The bacterial ribonuclease P protein component helps an RNA enzyme trim the leading end from precursor tRNAs. The site considered here poses a mixed chemical problem. Greasy and aromatic patches, which reward nonpolar packing, sit among acidic side chains, polar side chains and exposed backbone, which want hydrogen bonds or opposite charge. A binder has to satisfy both kinds of surface at once.

The binder is a nanobody, a single antibody domain that reaches its target mainly through three loops, CDR1, CDR2 and CDR3. Each variant below carries one replacement in the current lead, and the replacement is carried forward only if the variant is predicted to do better. All structures and outcomes here are computed judgments of interface quality; no experiment stands behind them.

Target, ribonuclease P protein component: MSGFTFTKEERLCHRKDISTLFREGKSVFTPGYSAKFLISSKPQTYPARVLFSVPKRNFKRAVDRNRIKRLLREAYRCNKTEIYEFLNQKGITLHIGIVYSGRSIPSYGLADEKISLILHQIKKEIKKQNISGSEHFGSNGE

Starting nanobody, the first lead: EVQLVESGGGLVQAGGSLRLSCVASGITGGLDIMAWYRQPPGNERDWVATISRDSTIYADSVKGRFTVSRDNAKNTLYLQMNSLEPEDTATYYCWDWYRRIWGQGTLVTVSS

A model of the two together, with the target as the first chain:
Amino acid sequence: MSGFTFTKEERLCHRKDISTLFREGKSVFTPGYSAKFLISSKPQTYPARVLFSVPKRNFKRAVDRNRIKRLLREAYRCNKTEIYEFLNQKGITLHIGIVYSGRSIPSYGLADEKISLILHQIKKEIKKQNISGSEHFGSNGE
Amino acid sequence: EVQLVESGGGLVQAGGSLRLSCVASGITGGLDIMAWYRQPPGNERDWVATISRDSTIYADSVKGRFTVSRDNAKNTLYLQMNSLEPEDTATYYCWDWYRRIWGQGTLVTVSS
């Protein structure tokens, strides 16, 4: 039976790509979380690469930041399927950065709900802007 | 000139199998990230699968029934379709992500 996966190919890790995302990406917000997303011109197997950030100013201990990042990655892994299908259908590839700005370690249930909401908001923003696969499909379909 | 040509489509009964081919001609540097899409009659083109040198991903609707492979010496992409269902009826296209070109398509009809 297939289960949820999250591989290194789904991680956004190149410094130039991260810098470009935060400089040029579009923003989506929900309480305790902010996200940036940017359409990537680079072909990639998975339709999204994501990073998770937990600011040192809110959590001084690395162990706490790493625990929060693990919770967020687990929530993403369990909620990504719908947006991945949408992105593949549209021929869109994304870079995504999710920043946790809350003041306490979230429960998994809260992290799950908020990540799901962030991903739905990104999908809505792409639909609202009428972004199509023309940038990737080279359709001459205008 | 670079071209992608699909073949192997036809009429098959539900539960049957077909193997599609996509031959790339006029290319230099070989195949890299490739994909299969399909267009059911009267509907939008749907994503089926994407393959790179390192990984392959499938749409949920075909996972476990379809397998993508490639023969790099022949610059050929394959789609093995098993346990076909009437909902798999579509024109199947290959797509080259780097060169941003489509093949002409091959029709698969699955009868019940």

Residues are numbered sequentially along each chain as shown, not by an antibody numbering scheme. On the target, Pro43, Tyr46 and Phe137 offer nonpolar surface, Thr45 and Gln89 offer polar groups, and Glu9 and Glu85 bring negative charge. The nanobody's own Asp54 and Asp60 lie close to those two glutamates, an unfavorable pairing of like charges.

### Proline at position 33

Ile33, in CDR1, packs against the target's Pro43 and Gln44. Is Ile33Pro tolerated without loss of predicted affinity?

Prediction: No, affinity is lost by a wide margin. The model finds no trustworthy placement for this variant, so there are no new contacts to read. Proline is nonpolar too, but its rigid ring restricts the backbone, which may not suit this loop.

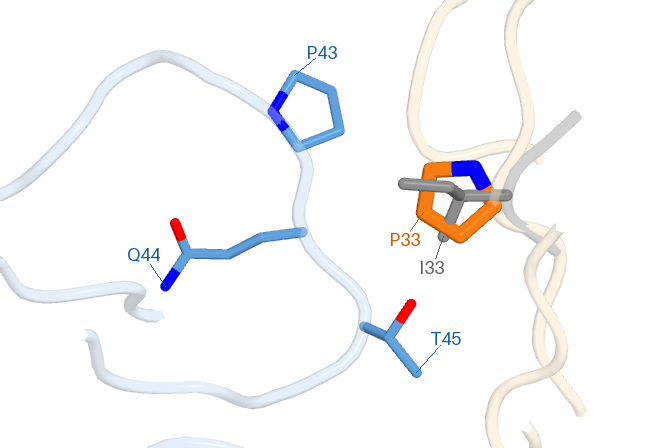
Close-up of Ile33Pro, laid onto the earlier design's pose, near the target's Pro43, Gln44 and Thr45, with the old side chain gray, the new one orange and the target's residues blue. Dashes in these pictures mark polar contacts in a single prediction; the text goes by what most predictions agree on, which may be fewer bonds.

### Leucine at position 55

Ser55, in CDR2, hydrogen-bonds to the target's Glu9. True or false: Ser55Leu would boost the binder's predicted affinity for the target.

Prediction: False; affinity goes down sharply. The variant's binding pose cannot be modelled with confidence. Leucine has no group that can hydrogen-bond to Glu9, which probably leaves that acidic side chain poorly matched.

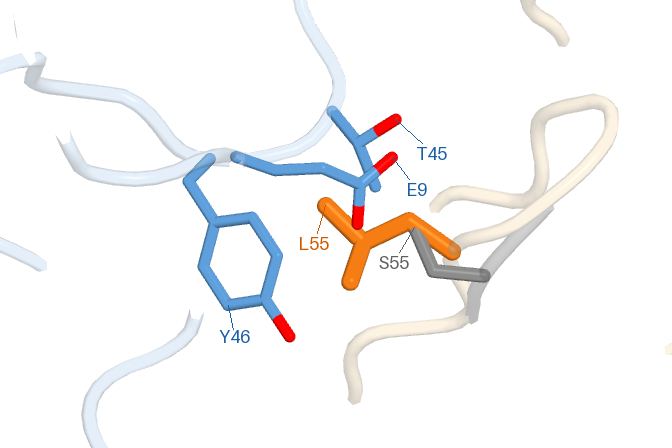
Close-up of Ser55Leu, laid onto the earlier design's pose, near the target's Glu9, Thr45 and Tyr46.

### Methionine at position 52

Ser52, also in CDR2, hydrogen-bonds to the target's Thr45. Could Ser52Met cost the binder some of its predicted grip on the target?

Prediction: Yes, the grip loosens greatly, and no reliable pose emerges. Methionine removes the hydroxyl and adds a long nonpolar chain in one step, so this variant alone cannot say whether the lost polarity or the added bulk matters more.

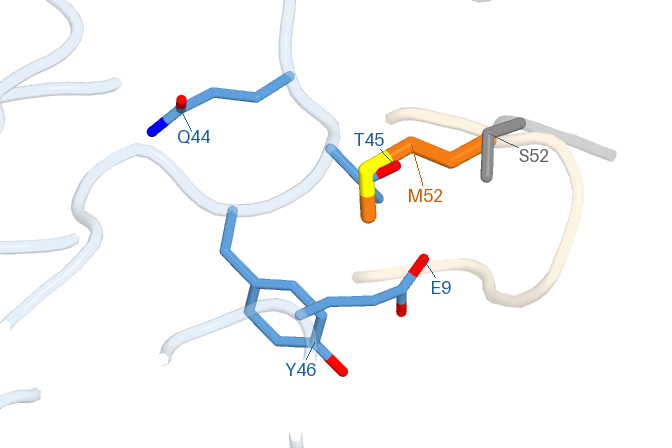
Close-up of Ser52Met, laid onto the earlier design's pose, near the target's Glu9, Gln44, Thr45 and Tyr46.

### Threonine at position 100

Arg100, in CDR3, uses its side chain to hydrogen-bond to the backbone of the target's His136. Is Arg100Thr tolerated without loss of predicted affinity?

Prediction: No, a large loss is expected, and the model cannot settle on how the variant would sit. Threonine can still hydrogen-bond, but it is much shorter than arginine and uncharged, so it likely cannot replace the original contact.

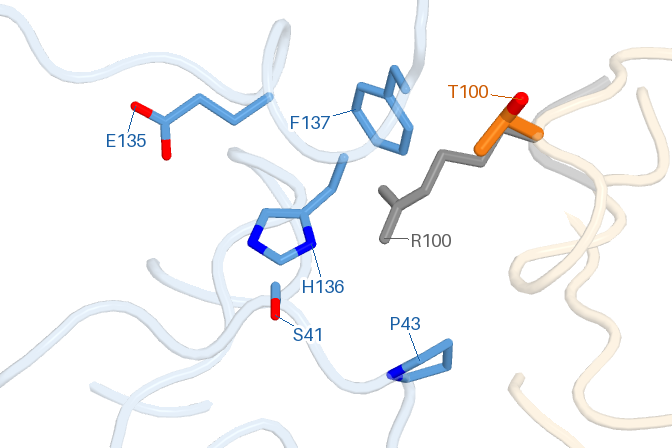
Close-up of Arg100Thr, laid onto the earlier design's pose, near the target's Ser41, Pro43, Glu135, His136 and Phe137.

### Isoleucine at position 95

Trp95, in CDR3, packs on the target's His136 and Phe137. True or false: Trp95Ile would boost the binder's predicted affinity for the target.

Prediction: False; affinity falls a long way, with no dependable pose for the variant. Isoleucine stays nonpolar but is smaller and not aromatic. A plausible reading is that it covers too little of this ring-rich patch.

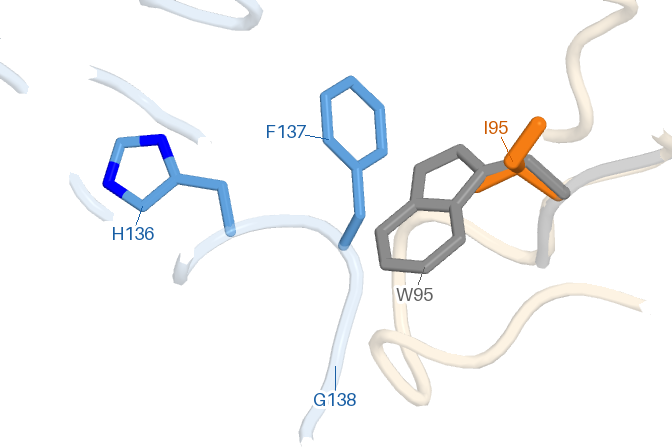
Close-up of Trp95Ile near the target's His136, Phe137 and Gly138.

### Valine at position 33

Back in CDR1, the lead still has Ile33 packed on the target's Pro43 and Gln44. Could Ile33Val cost the binder some of its predicted grip on the target?

Prediction: No, the grip tightens, and Val33 joins the current lead. Valine keeps the packing on Pro43 and Gln44, while Ser55 gains a modelled hydrogen bond to Thr45. Valine is slightly smaller but still nonpolar, which may suit this spot better.

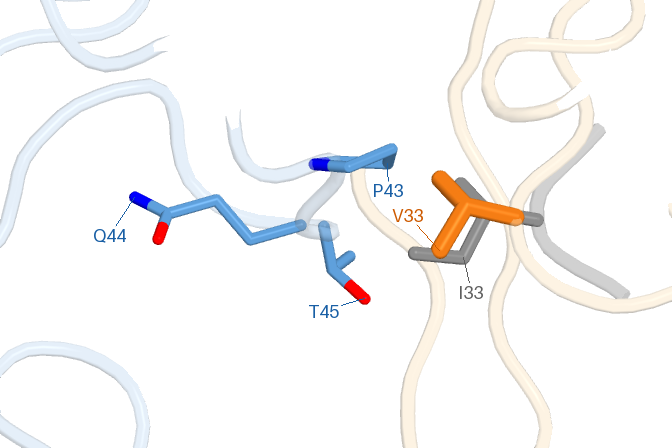
Close-up of Ile33Val near the target's Pro43, Gln44 and Thr45.

### Proline at position 55

In the new lead, Ser55 hydrogen-bonds to both Glu9 and Thr45 of the target. Is Ser55Pro tolerated without loss of predicted affinity?

Prediction: No, most of the expected affinity goes, and the variant has no pose worth trusting. Proline's side chain cannot form hydrogen bonds, so both of serine's polar partners are probably left unsatisfied.

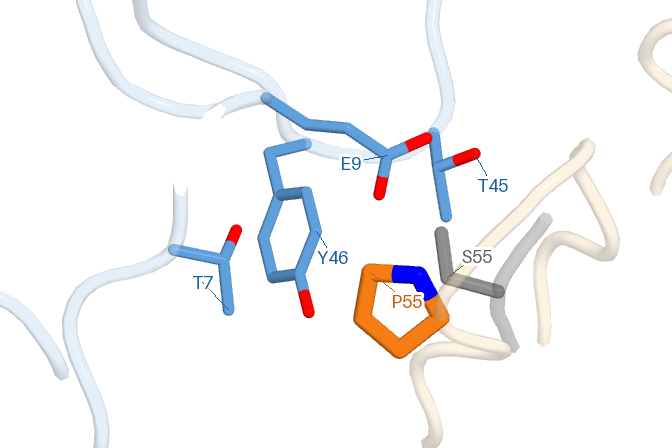
Close-up of Ser55Pro, laid onto the earlier design's pose, near the target's Thr7, Glu9, Thr45 and Tyr46.

### Isoleucine at position 52

Ser52 still hydrogen-bonds to the target's Thr45. True or false: Ser52Ile would boost the binder's predicted affinity for the target.

Prediction: False; affinity drops heavily, and the binding pose is again unresolved. Like methionine, isoleucine is bulky and nonpolar. A large greasy side chain seems ill suited to this place beside polar Thr45, though size and polarity still change together.

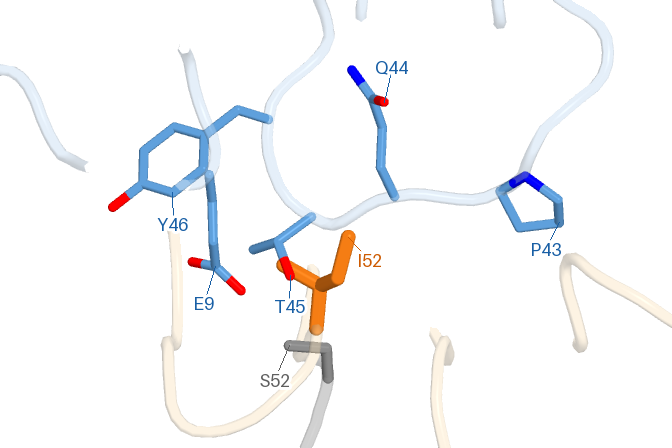
Close-up of Ser52Ile, laid onto the earlier design's pose, near the target's Glu9, Pro43, Gln44, Thr45 and Tyr46.

### Alanine at position 55

Ser55 bonds to the target's Glu9 and Thr45. Alanine is close to serine without its hydroxyl, which makes this a clean test. Could Ser55Ala cost the binder some of its predicted grip on the target?

Prediction: Yes, the grip loosens severely, and the model offers no convincing pose. Since little else changes, the hydroxyl itself is likely what matters here.

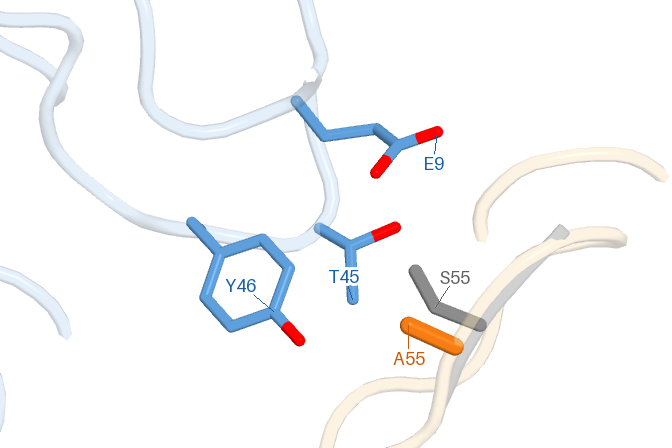
Close-up of Ser55Ala near the target's Glu9, Thr45 and Tyr46.

### Threonine at position 57

Ile57, near the end of CDR2, packs on the target's Thr45 and Tyr46. Is Ile57Thr tolerated without loss of predicted affinity?

Prediction: No, affinity is lost, though the drop is less drastic than a collapse. Thr57 still packs on Tyr46 but no longer on Thr45. Threonine is smaller and more polar than isoleucine, so it probably gives up useful nonpolar contact.

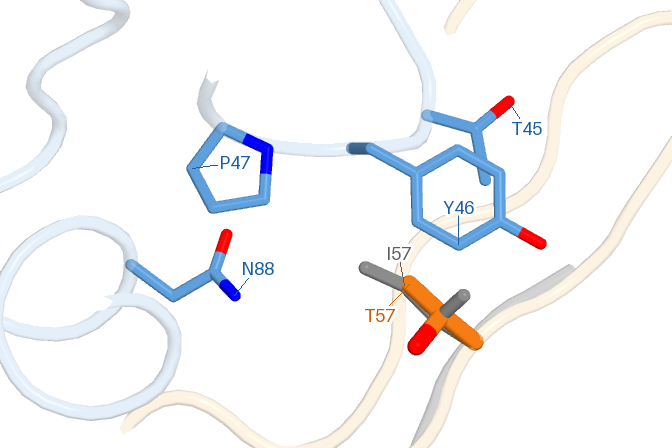
Close-up of Ile57Thr near the target's Thr45, Tyr46, Pro47 and Asn88.

### Leucine at position 100

In the current lead, the side chain of Arg100 hydrogen-bonds to the backbone of the target's Ser41 and His136. True or false: Arg100Leu would boost the binder's predicted affinity for the target.

Prediction: False; affinity goes down by a large amount, and the variant's placement stays uncertain. Leucine is fairly large but can neither carry charge nor hydrogen-bond, so it likely leaves both backbone partners without a match.

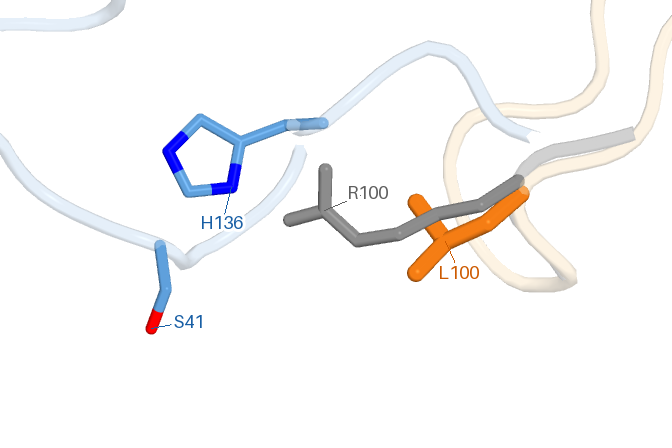
Close-up of Arg100Leu, laid onto the earlier design's pose, near the target's Ser41 and His136.

### Isoleucine at position 50

Thr50, at the start of CDR2, packs on the target's Thr45. Could Thr50Ile cost the binder some of its predicted grip on the target?

Prediction: Yes, a great deal of it, and no sound pose is found. Isoleucine is branched like threonine but larger and without a hydroxyl. Either difference could be to blame; the contacts do not explain so steep a fall.

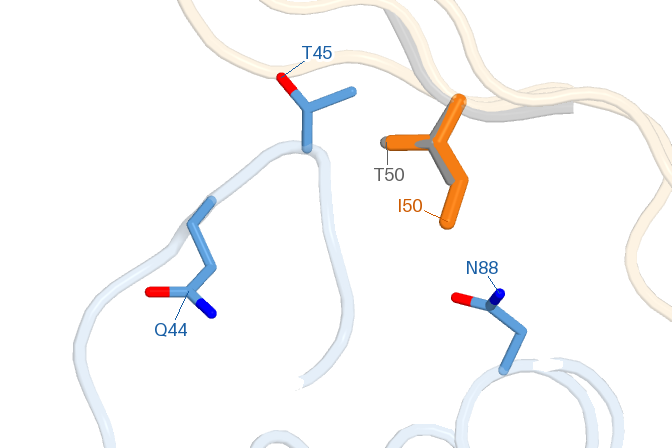
Close-up of Thr50Ile, laid onto the earlier design's pose, near the target's Gln44, Thr45 and Asn88.

### Serine at position 33

Val33 packs on the target's Pro43 and Gln44. Is Val33Ser tolerated without loss of predicted affinity?

Prediction: No, affinity is lost, by a clear but not extreme step. The whole pose shifts. Ser33 now packs on Thr45 and hydrogen-bonds to its backbone, Trp47 packs on Glu85 and Gln89, and Thr50 hydrogen-bonds to Asn88. In exchange, the hydrogen bonds from Arg45, Asp46 and Trp47 to Gln89 disappear. Polar serine seems a poor substitute for nonpolar packing, and its new bond does not make up the difference.

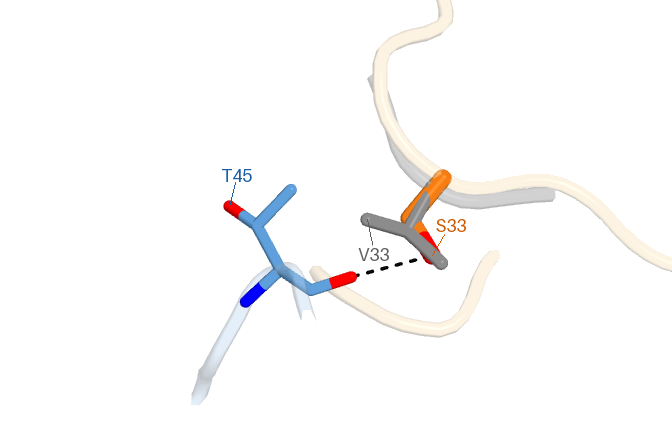
Close-up of Val33Ser near the target's Thr45, with the old binder laid onto the new pose.

### Threonine at position 33

Val33 remains in the lead, against the target's Pro43 and Gln44. Threonine is nearly the same size and shape, with a hydroxyl in place of a methyl group. True or false: Val33Thr would boost the binder's predicted affinity for the target.

Prediction: False; affinity drops steeply, and the model cannot commit to a pose. With size nearly constant, the added polarity is the likeliest culprit.

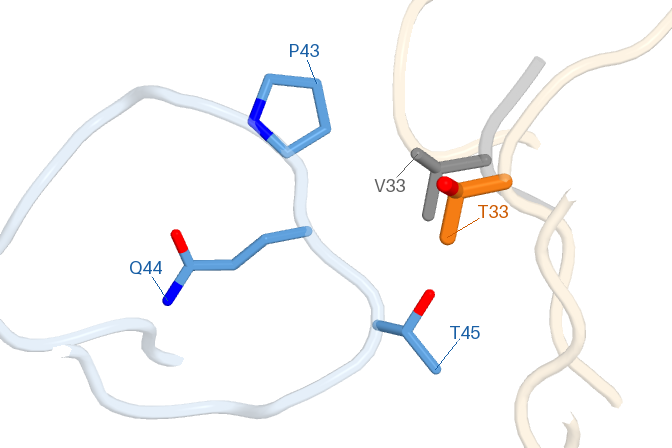
Close-up of Val33Thr near the target's Pro43, Gln44 and Thr45.

### Serine at position 100

Arg100 still reaches the backbone of the target's Ser41 and His136. Could Arg100Ser cost the binder some of its predicted grip on the target?

Prediction: Yes, the grip loosens dramatically, again without a usable pose. Serine can hydrogen-bond but is short and neutral, so a hydroxyl alone probably cannot do the work of arginine's long, charged side chain.

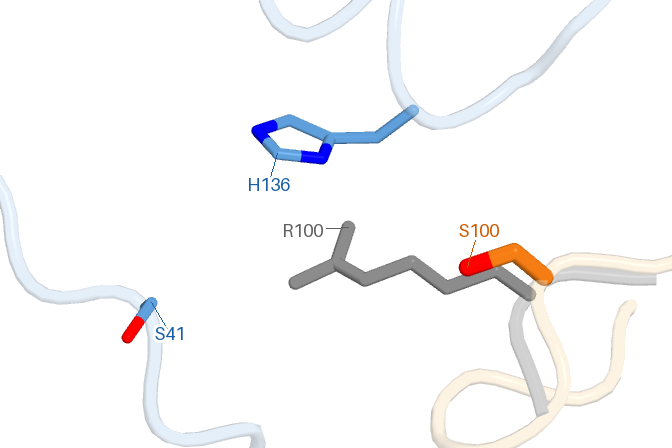
Close-up of Arg100Ser near the target's Ser41 and His136.

### Tyrosine at position 97

Trp97, in CDR3, packs on the target's Pro43, Gly91 and Phe137. Is Trp97Tyr tolerated without loss of predicted affinity?

Prediction: No, the expected loss is large, and the variant's pose is left undetermined. Tyrosine is aromatic too, so aromaticity alone does not appear to be enough; tryptophan's larger nonpolar surface is probably needed.

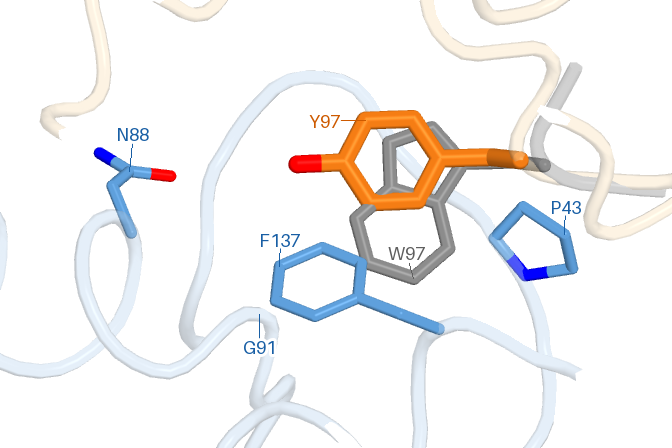
Close-up of Trp97Tyr near the target's Pro43, Asn88, Gly91 and Phe137.

### Leucine at position 55, in the current lead

This replacement was first tried beside Ile33; now it is made beside Val33, where Ser55 bonds to both Glu9 and Thr45 of the target. True or false: Ser55Leu would boost the binder's predicted affinity for the target.

Prediction: False; affinity again falls far, and again no pose can be relied on. The change at position 33 does not rescue leucine, which fits a need for a hydrogen-bonding side chain here.

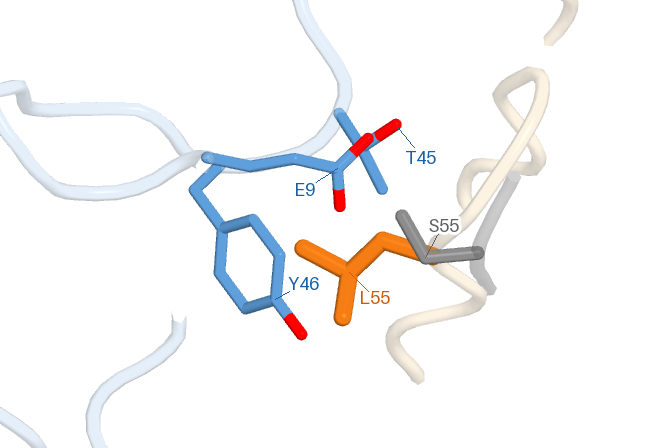
Close-up of Ser55Leu, laid onto the earlier design's pose, near the target's Glu9, Thr45 and Tyr46.

### Glycine at position 52

Ser52 hydrogen-bonds to the target's Thr45. Glycine has no side chain at all. Could Ser52Gly cost the binder some of its predicted grip on the target?

Prediction: No, the grip tightens by a large margin, and Gly52 enters the lead. The backbone of Gly52 now hydrogen-bonds to Thr45, and Ser55 also packs on Tyr46. Glycine lacks the hydroxyl just as methionine and isoleucine do, so the likely lesson is that bulk, not lost polarity, is the problem here.

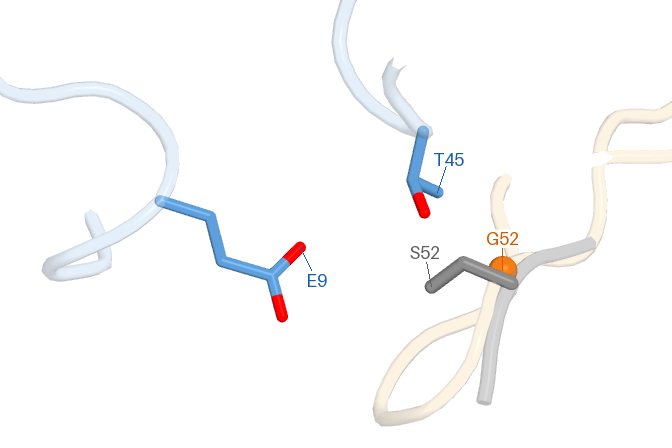
Close-up of Ser52Gly near the target's Glu9 and Thr45.

### The final design

The best design overall carries two replacements, Ile33Val and Ser52Gly, and is predicted to be far better than the start. Confidence in its modelled interface is only moderate.

Final nanobody: EVQLVESGGGLVQAGGSLRLSCVASGITGGLDVMAWYRQPPGNERDWVATIGRDSTIYADSVKGRFTVSRDNAKNTLYLQMNSLEPEDTATYYCWDWYRRIWGQGTLVTVSS

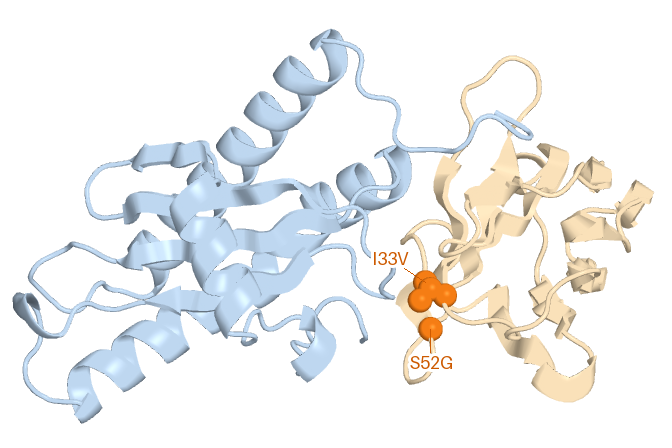
The whole final complex, with the target pale blue, the binder pale orange and the side chains that differ from the start shown as orange spheres.

### What this target wants from a binder

The predictions favor a nonpolar, modest side chain at position 33, against the target's Pro43 and Gln44. Valine does better than isoleucine, while polar serine and threonine do worse, and so does rigid proline.

In CDR2, the strongest preferences are for small or polar residues. Position 55 calls for serine's hydroxyl, facing Glu9 and Thr45; alanine, leucine and proline all fail there. Position 52 favors glycine and disfavors bulky methionine and isoleucine, though glycine was tried only with Val33 in place. Position 50 favors threonine over isoleucine, for reasons that stay unclear. Position 57 is the greasy exception, where isoleucine beats threonine beside Thr45 and Tyr46.

CDR3 supplies the broad aromatic surface and one key polar reach. Trp95, on Phe137, should not shrink to isoleucine, nor Trp97, on Pro43 and Gly91, to tyrosine. Position 100 wants arginine, whose side chain bonds to the backbone of Ser41 and His136; threonine, serine and leucine all fall short.

Other contacts are modelled but untested: Tyr37 and Trp102 on Phe137, Tyr98 on Pro43, and the hydrogen bonds from Arg45, Asp46 and Trp47 to Gln89. Asp54 and Asp60 still sit near Glu9 and Glu85. General chemistry suggests avoiding further negative charge there, but no variant here probes it.